# Loop changes in a nanobody against the HesB iron-sulfur cluster assembly protein

The target is the Fe-S cluster assembly protein HesB from Propionibacteriales.

Target sequence: MLALTENVTEIVKHLTDEVPAVAGIRIATEPDGQSLSVSPADQAAPTDQVIEQDGATVYVDESATALLDDKVLDGGVDAEGNIEFALGQQA

Starting nanobody, the binder, numbered sequentially along the chain: EVQLVESGGGLVQPGGSLRLSCAASGGTSSNYIWGWFRQAPGKEREFVAAIFLSFDYPAYADSVKGRFTISADNSKNTAYLQMNSLKPEDTAVYYCAKHREFYEWDWGQGTLVTVSS

Predicted structure:
């Protein structure tokens, strides 16, 4: 199961608190099948894996579930205020 | 300090369209999120739309989905709200907002939109 850092859970909670139309973030594969996309989301798709951790909700598209099973999602806010996410390996 | 100035409000008939603009000046941007909110007389301010610039992802209240479109032009530091198929219940003062930091928004002074036959 994808693990979430505290950075990610705090970012997601802020987004959902501040924008009522957002329930969490969603992770899917890009059309090339090799990379991932992350975006705000208002609900899970019917086949999404739903991860709830520390009050944050992350939806994982069915296509990405196996790829992310051994990963950690980390994140942060850059100097310009952009929200960024990165993947790492679980220890 | 970021200053936000809305424009484009006015009187329009039901079914009509308006485009609101919000220009930002001064200050330092963080968390590039633009928002539009509205407040009708005697009601609490409600969310209308937001755009998350890092993701190019718009979000809308259910009451405006399919009729309103939020967009932004980063080179002009401006956000827009295209409002189509307007209804009398859309009558409100519309406020733009820009994220300063988590849980902190800078707000404009508002622009009045009246939808009436």
């Amino acid at each position: 199961m994808l693990a979430l850092t505290e950075n990610v859970t705090e970012i997601v909670k802020h987004l959902t608190d501040e924008v009522p139309a957002v329930a969490g973030i969603r992770i899917a594969t890009e059309p090339d099948g090799q990379s991932l996309s992350v975006s705000p989301a208002d609900q899970a798709a019917p086949t999404d894996q739903v991860i709830e951790q520390d009050g944050a909700t992350v939806y994982v598209d069915e296509s990405a579930t196996a790829l992310l099973d051994d990963k950690v999602l980390d994140g942060g806010v850059d100097a310009e205020g952009n929200i960024e996410f990165a993947l790492g390996q679980q220890a | 300090e970021v200053q936000l100035v809305e424009s484009g409000g006015g009187l329009v008939q039901p079914g009509g369209s308006l485009r609101l603009s919000c220009a930002a000046s001064g200050g330092t941007s963080s968390n590039y999120i633009w928002g539009w909110f509205r407040q009708a007389p005697g009601k609490e301010r409600e969310f209308v739309a937001a755009i998350f610039l890092s993701f190019d992802y718009p979000a809308y209240a259910d009451s405006v989905k399919g009729r309103f479109t939020i967009s932004a032009d980063n080179s002009k530091n401006t956000a827009y709200l295209q409002m189509n198929s307007l209804k009398p219940e859309d009558t409100a003062v519309y406020y733009c907002a820009k994220h300063r930091e988590f849980y902190e928004w800078d707000w404009g002074q508002g622009t009045l939109v009246t939808v009436s036959s």

Every structure, contact and outcome described here is computed by a prediction model; none has been measured at the bench.

## CDR3 along the target's helix

Trial 1 combines N31Y + H99R + E101I + F102Y, and the set is predicted to be strongly advantageous, so it becomes the incumbent. In CDR3, His99 hydrogen-bonds to target Glu18, whereas Arg99 forms a salt bridge with target Asp17 and packs on His14. Glu101 does little, but Ile101 packs on His14 and Val77. Phe102 sits on Ile11, His14 and Val77; Tyr102 moves to Glu10 and gains a backbone hydrogen bond to His14. In CDR1, Tyr31 finds no steady partner. A positive charge facing Asp17 probably helps, though the four changes are not separated.

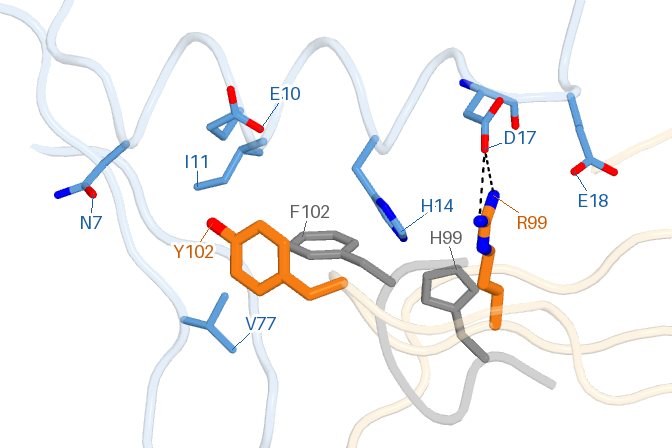
Close-up of H99R and F102Y near target residues Glu10, Ile11, His14, Asp17 and Val77, with the old side chains gray, the new ones orange and the target's residues blue. Throughout, dashed lines are the polar contacts of just the one model drawn; the description keeps to bonds found in a majority of the models.

Trial 2 tests S54A + R99S on that incumbent. The pair is predicted to be strongly damaging and is dropped. Ser54, in CDR2, has only a slight contact with target Asn82, while Arg99 holds the salt bridge with Asp17. The variant has no reliably placed interface, so its new contacts cannot be read. Serine carries no charge to offer Asp17, which likely contributes to the loss.

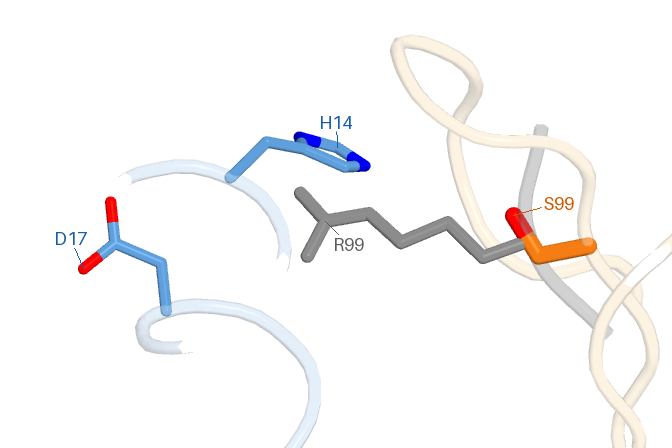
Close-up of R99S with target residues His14 and Asp17.

## CDR2 against the target's strands

Trial 3 brings I33Y + F52L + S54V + F55R, predicted to be strongly damaging; the incumbent stays. Phe52 packs on target Leu15, Val19, Val22 and Pro40, and Phe55 on Val38, Ser39 and Pro40. Ile33 and Ser54 contribute little. The model does not settle on a binding arrangement for the variant. Putting a charged arginine where Phe55 meets a largely nonpolar surface is a plausible cost, but four changes arrive together.

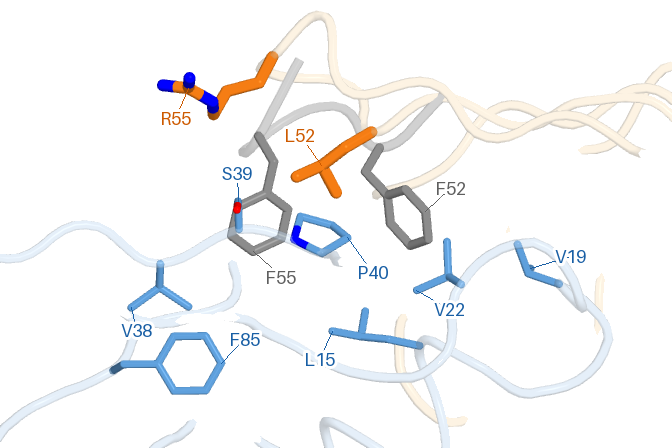
Close-up of F52L and F55R near target residues Leu15, Val19, Val38 and Pro40, with the variant laid onto the earlier design's pose.

Trial 4 pairs F52R + Y57N, and this too is predicted to be strongly damaging, leaving the incumbent in place. Both residues lie in CDR2: Phe52 fills the space by Leu15, Val19, Val22 and Pro40, and Tyr57 packs on Pro40. The replacements cannot be placed with confidence. Arginine's charge probably suits the nonpolar neighbors of Phe52 poorly, though Asn57 may share the blame.

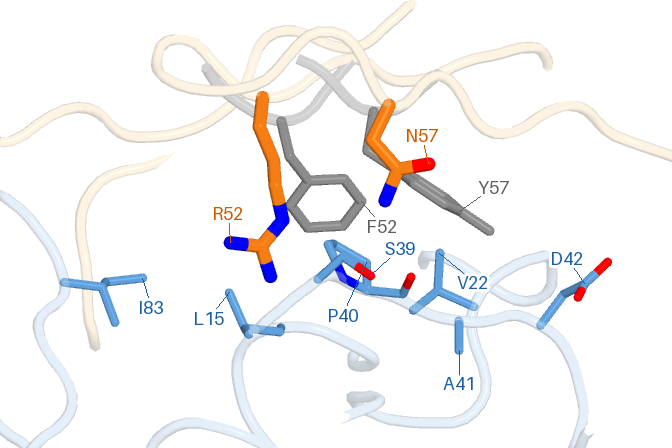
Close-up of F52R and Y57N near target residues Leu15, Val22 and Pro40, with the variant laid onto the earlier design's pose.

Trial 5 makes the gentler S29N + Y57F. It is predicted to be plainly damaging, and the incumbent holds. Phe57 still packs on Pro40, and residue 29 in CDR1 keeps its slight contact with target Glu80. The recorded loss is elsewhere: Arg99 no longer hydrogen-bonds to the backbone of Asp17. Nothing at the changed positions clearly explains the outcome.

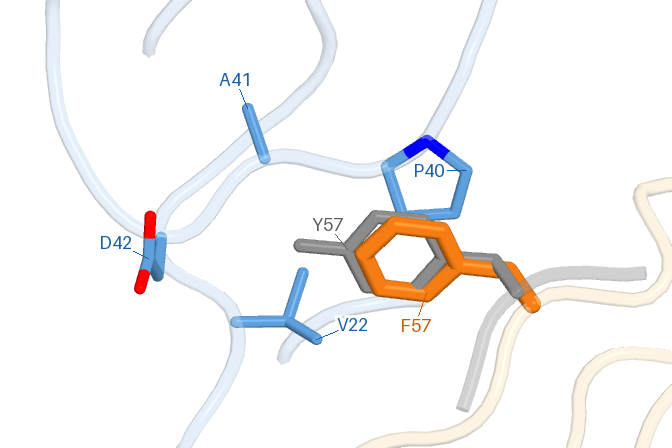
Close-up of Y57F with target residues Val22, Pro40, Ala41 and Asp42.

## CDR1 beside His14

Trial 6 applies S29G + Y32F, which is predicted to be plainly damaging and is not carried forward. Tyr32 hydrogen-bonds to both the side chain and the backbone of His14 and packs on His14, Leu15 and Ile83. Phe32 keeps the packing but loses both bonds. Gly29 has only a slight contact, now with Ala79. Ser30 gains a hydrogen bond to the backbone of Asp78, while Arg99 loses its packing on His14 and its bond to the Asp17 backbone. These shifts do not identify which change is responsible.

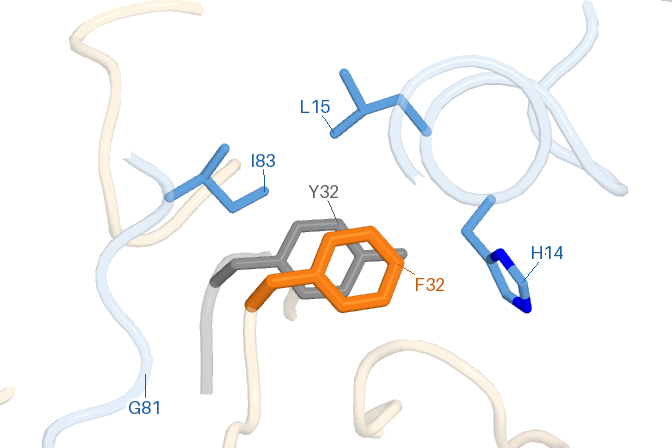
Close-up of Y32F with target residues His14, Leu15, Gly81 and Ile83.

Trial 7 substitutes Y32D + I33T, and the pair is predicted to be plainly advantageous; it becomes the new incumbent. Tyr32 gives up all its contacts with His14, Leu15 and Ile83, and neither Asp32 nor Thr33 has a steady partner on the target. Meanwhile Phe55 now also packs on Leu15, Ile101 reaches Ile11, and Arg99 hydrogen-bonds to the backbone of His14. The benefit therefore looks indirect, and Tyr32's own contacts appear dispensable in this combination.

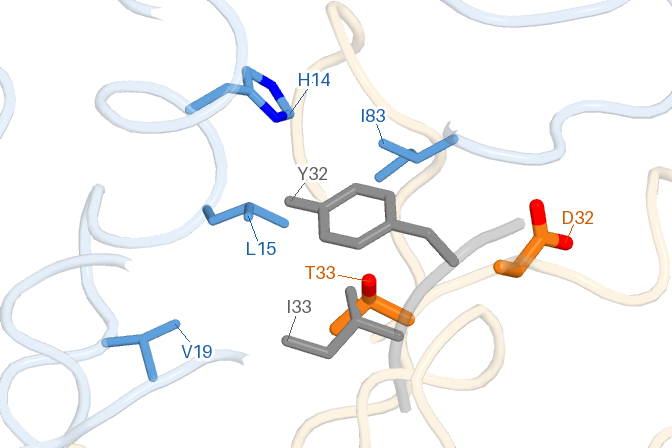
Close-up of Y32D and I33T near target residues His14, Leu15, Val19 and Ile83.

## Pro40, the helix and the neighboring strands

Trial 8 joins Y57F + I101R. The prediction is strongly damaging, so the incumbent remains. Ile101 packs on target Ile11, His14 and Val77, and Tyr57 on Pro40; no dependable contacts are available for the variant. An arginine at 101 would set a charge against nonpolar Ile11 and Val77, a likely penalty, although Phe57 is also present.

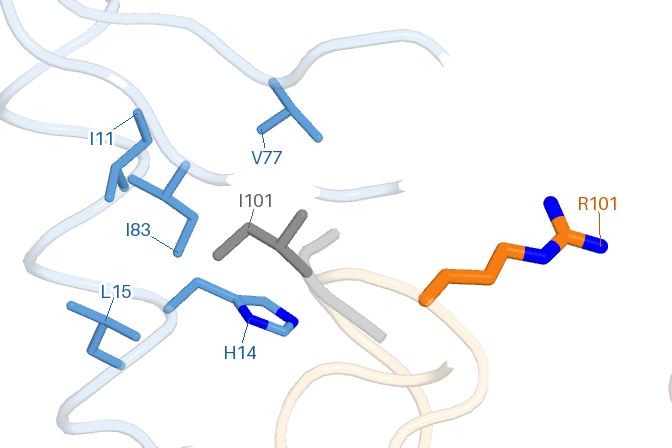
Close-up of I101R near target residues Ile11, His14 and Val77, with the variant laid onto the earlier design's pose.

Trial 9 puts in Y57A + Y102R, again predicted to be strongly damaging and set aside. Ala57 still touches Pro40. Tyr102 packs on Glu10, Ile11 and Val77 and makes a backbone hydrogen bond to His14; Arg102 replaces all of this with a salt bridge to Glu10. Phe55 also loses its packing on Ile83. One charge pair probably does not repay the lost aromatic packing, but the smaller residue at 57 may matter too.

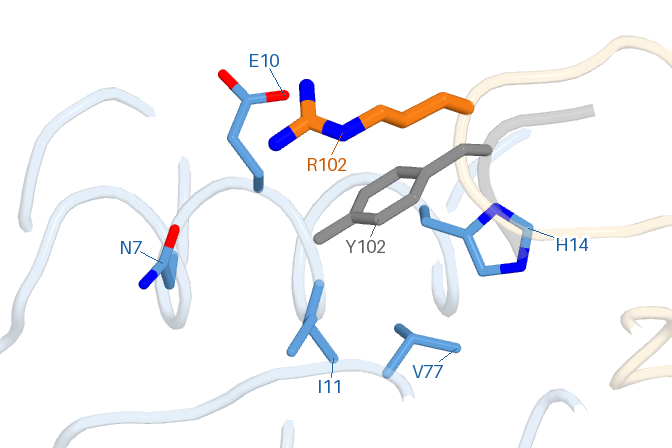
Close-up of Y102R with target residues Glu10, Ile11, His14 and Val77.

Trial 10 gathers S54H + F55Y + R99V + I101V and is predicted to be strongly damaging; the incumbent is unchanged. Phe55 packs on Leu15, Val38, Ser39, Pro40, Ile83 and Phe85, Ser54 on Ile83, and Ile101 on Ile11, His14 and Val77. No trustworthy interface emerges for the variant. Valine cannot replace Arg99's charge opposite Asp17, a probable contributor among four changes.

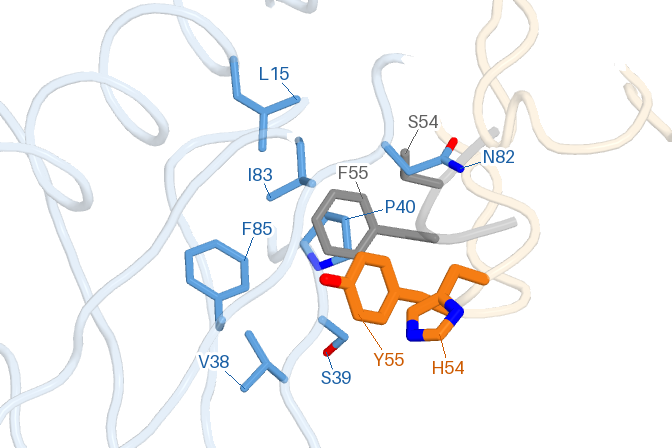
Close-up of S54H and F55Y near target residues Val38, Pro40, Asn82, Ile83 and Phe85.

## The tip of CDR3 and its surroundings

Trial 11 introduces Y31I + Y102L, predicted to be plainly damaging, and the incumbent is kept. Tyr31 packs on target Asn82; Ile31 has no steady contact. Leu102 retains the backbone hydrogen bond to His14 and packs there, but leaves Glu10, Ile11 and Val77. Nearby, Ile101 loses Ile11 and Trp105 loses a hydrogen bond to Glu18. Leucine, smaller and not aromatic, likely covers this surface less well.

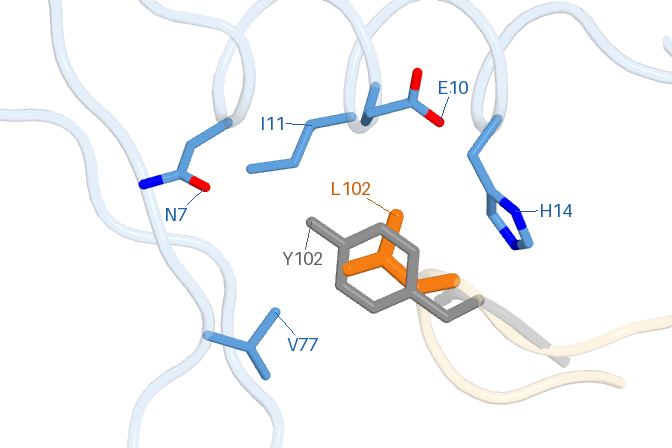
Close-up of Y102L with target residues Glu10, Ile11, His14 and Val77.

Trial 12 has Y57H + Y103P, predicted to be strongly damaging and not retained. Tyr57 packs on Pro40, while Tyr103 in CDR3 makes only a slight contact with His14. The variant's interface is too uncertain to interpret. Proline's rigidity may disturb the loop, but the effect of His57 is not isolated.

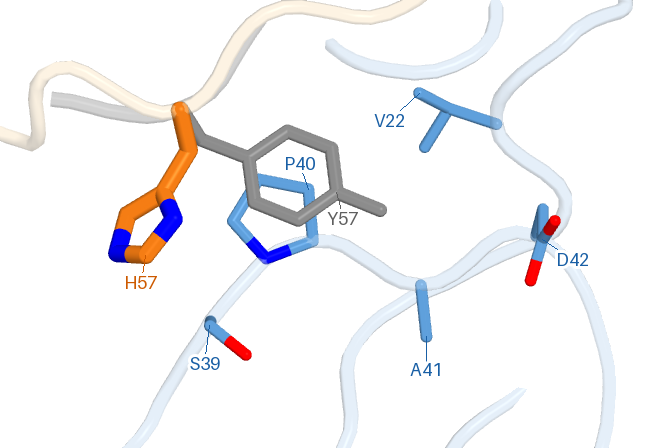
Close-up of Y57H near target residues Val22, Pro40 and Asp42, with the variant laid onto the earlier design's pose.

Trial 13 carries S54G + Y102P, and the outcome is predicted to be strongly damaging; the incumbent stands. Ser54 packs on Ile83. Tyr102 packs on Glu10, Ile11 and Val77 and supplies the backbone hydrogen bond to His14. The model offers no secure replacement for either set of contacts. Proline lacks the aromatic ring, a likely handicap here.

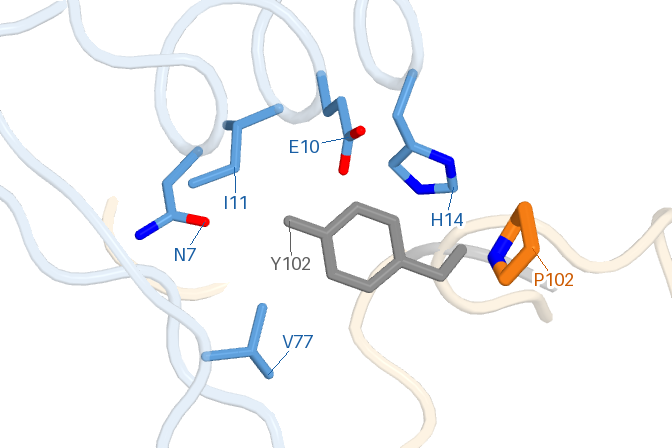
Close-up of Y102P with target residues Glu10, Ile11, His14 and Val77.

Trial 14 swaps in R99Q + R100H, predicted to be strongly damaging despite a well-defined set of contacts, and the incumbent persists. Gln99 hydrogen-bonds to and packs on His14 and Glu18, but the salt bridge with Asp17 is gone. Residue 100 keeps only a slight contact with His14 either way. The missing positive charge is the likeliest reason, though Arg100 changes as well.

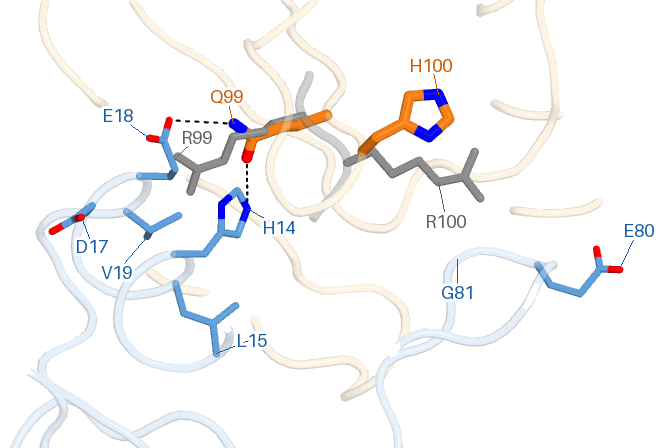
Close-up of R99Q and R100H near target residues His14, Asp17 and Glu18.

## Aromatic side chains and the CDR1 backbone

Trial 15 combines F52Y + F55S + R99V + Y103F. It is predicted to be strongly damaging, and nothing is carried forward. Phe52 packs on Leu15, Val19, Val22 and Pro40; Phe55 covers the strand residues from Val38 to Pro40, with Ile83 and Phe85; Arg99 pairs with Asp17. The variant's contacts are unresolved. Small, polar Ser55 likely leaves much of that surface uncovered, but no single change can be held responsible.

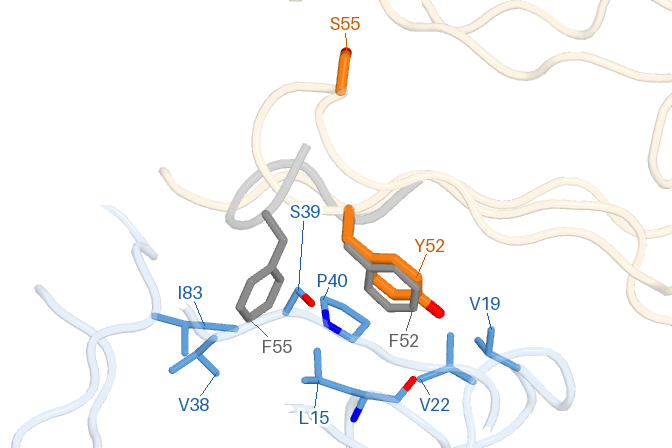
Close-up of F52Y and F55S near target residues Leu15, Val19, Val38, Pro40 and Ile83, with the variant laid onto the earlier design's pose.

Trial 16 tries Y31N + Y102F, which is predicted to be tolerated, with essentially no net change; the incumbent is retained. Asn31 hydrogen-bonds to Asn82 and to the backbone of Glu80. Phe102 keeps the packing on Glu10, Ile11 and Val77, adds His14, and preserves the backbone hydrogen bond there. Against these gains, Ile101 loses Ile11 and Trp105 its bond to Glu18. Keeping an aromatic ring at 102 probably helps this pair hold level.

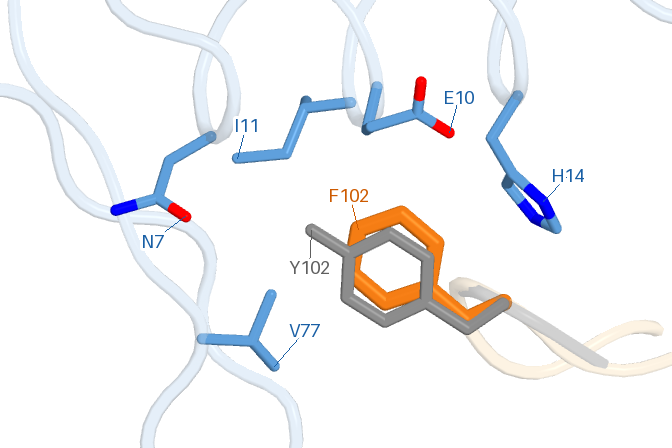
Close-up of Y102F with target residues Glu10, Ile11, His14 and Val77.

Trial 17 sets Y31G + F52Y, predicted to be plainly advantageous, and it replaces the incumbent. Gly31 exchanges Tyr31's packing on Asn82 for backbone hydrogen bonds to Glu80 and Asn82, and neighboring Ser30 also bonds to Asn82. Tyr52 still packs on Leu15, Val22 and Pro40, loses Val19, and gains a hydrogen bond to the backbone of Leu15. Tyrosine likely suits this site by keeping an aromatic ring while adding a polar group; the two contributions remain unseparated.

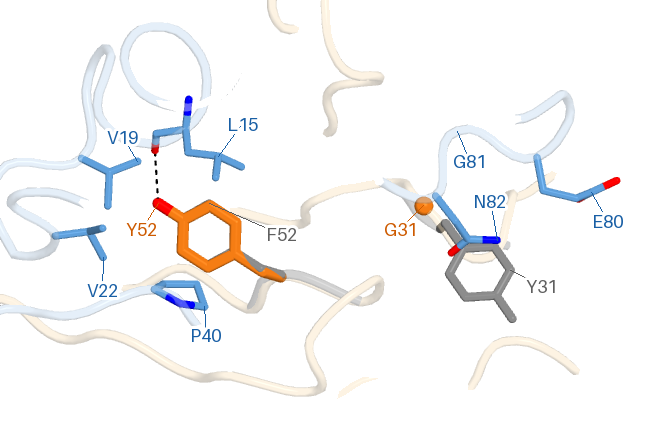
Close-up of Y31G and F52Y near target residues Leu15, Val22, Pro40, Glu80 and Asn82.

## What this target wants from a binder

The trial 17 design is the overall best, predicted to be far better than the starting nanobody.

Final nanobody: EVQLVESGGGLVQPGGSLRLSCAASGGTSSGDTWGWFRQAPGKEREFVAAIYLSFDYPAYADSVKGRFTISADNSKNTAYLQMNSLKPEDTAVYYCAKRRIYYEWDWGQGTLVTVSS

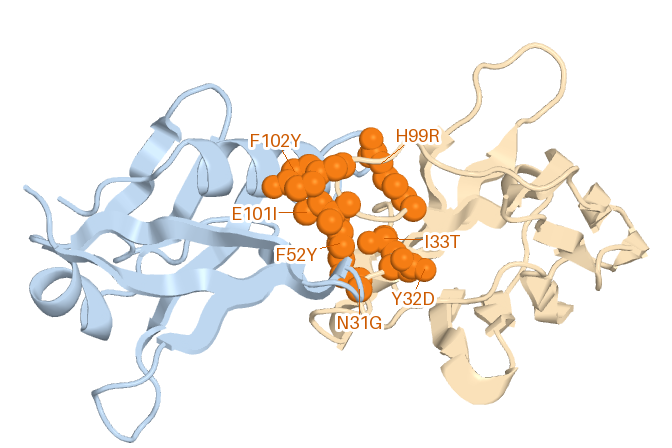
The whole final complex, with the target pale blue, the binder pale orange and the side chains that differ from the start shown as orange spheres.

The predictions favor a binder that pairs charge with the helix's end and covers the nonpolar strands with aromatic rings. At position 99, arginine is the choice to keep: it meets Asp17, and every set replacing it with serine, valine or glutamine is predicted to do much worse. Position 101 favors isoleucine against Ile11, His14 and Val77. Position 102 favors an aromatic residue; phenylalanine is tolerated alongside Asn31, while the sets with leucine, arginine or proline fare worse.

In CDR2, Phe55 is best left alone over Val38, Pro40, Ile83 and Phe85. Position 52 favors an aromatic ring, with tyrosine succeeding beside Gly31 but not in the larger set that also alters 55, 99 and 103. Tyr57 is worth keeping on Pro40, since every set that changes it loses ground, though it is never tested alone. In CDR1, large side chains are not required: Gly31, Asp32 and Thr33 all belong to the best design.

What to avoid is charge against the nonpolar surface at 52, 55 or 101, and proline at 102 or 103. Because every trial combines changes, these remain predicted preferences, not proven single-residue effects.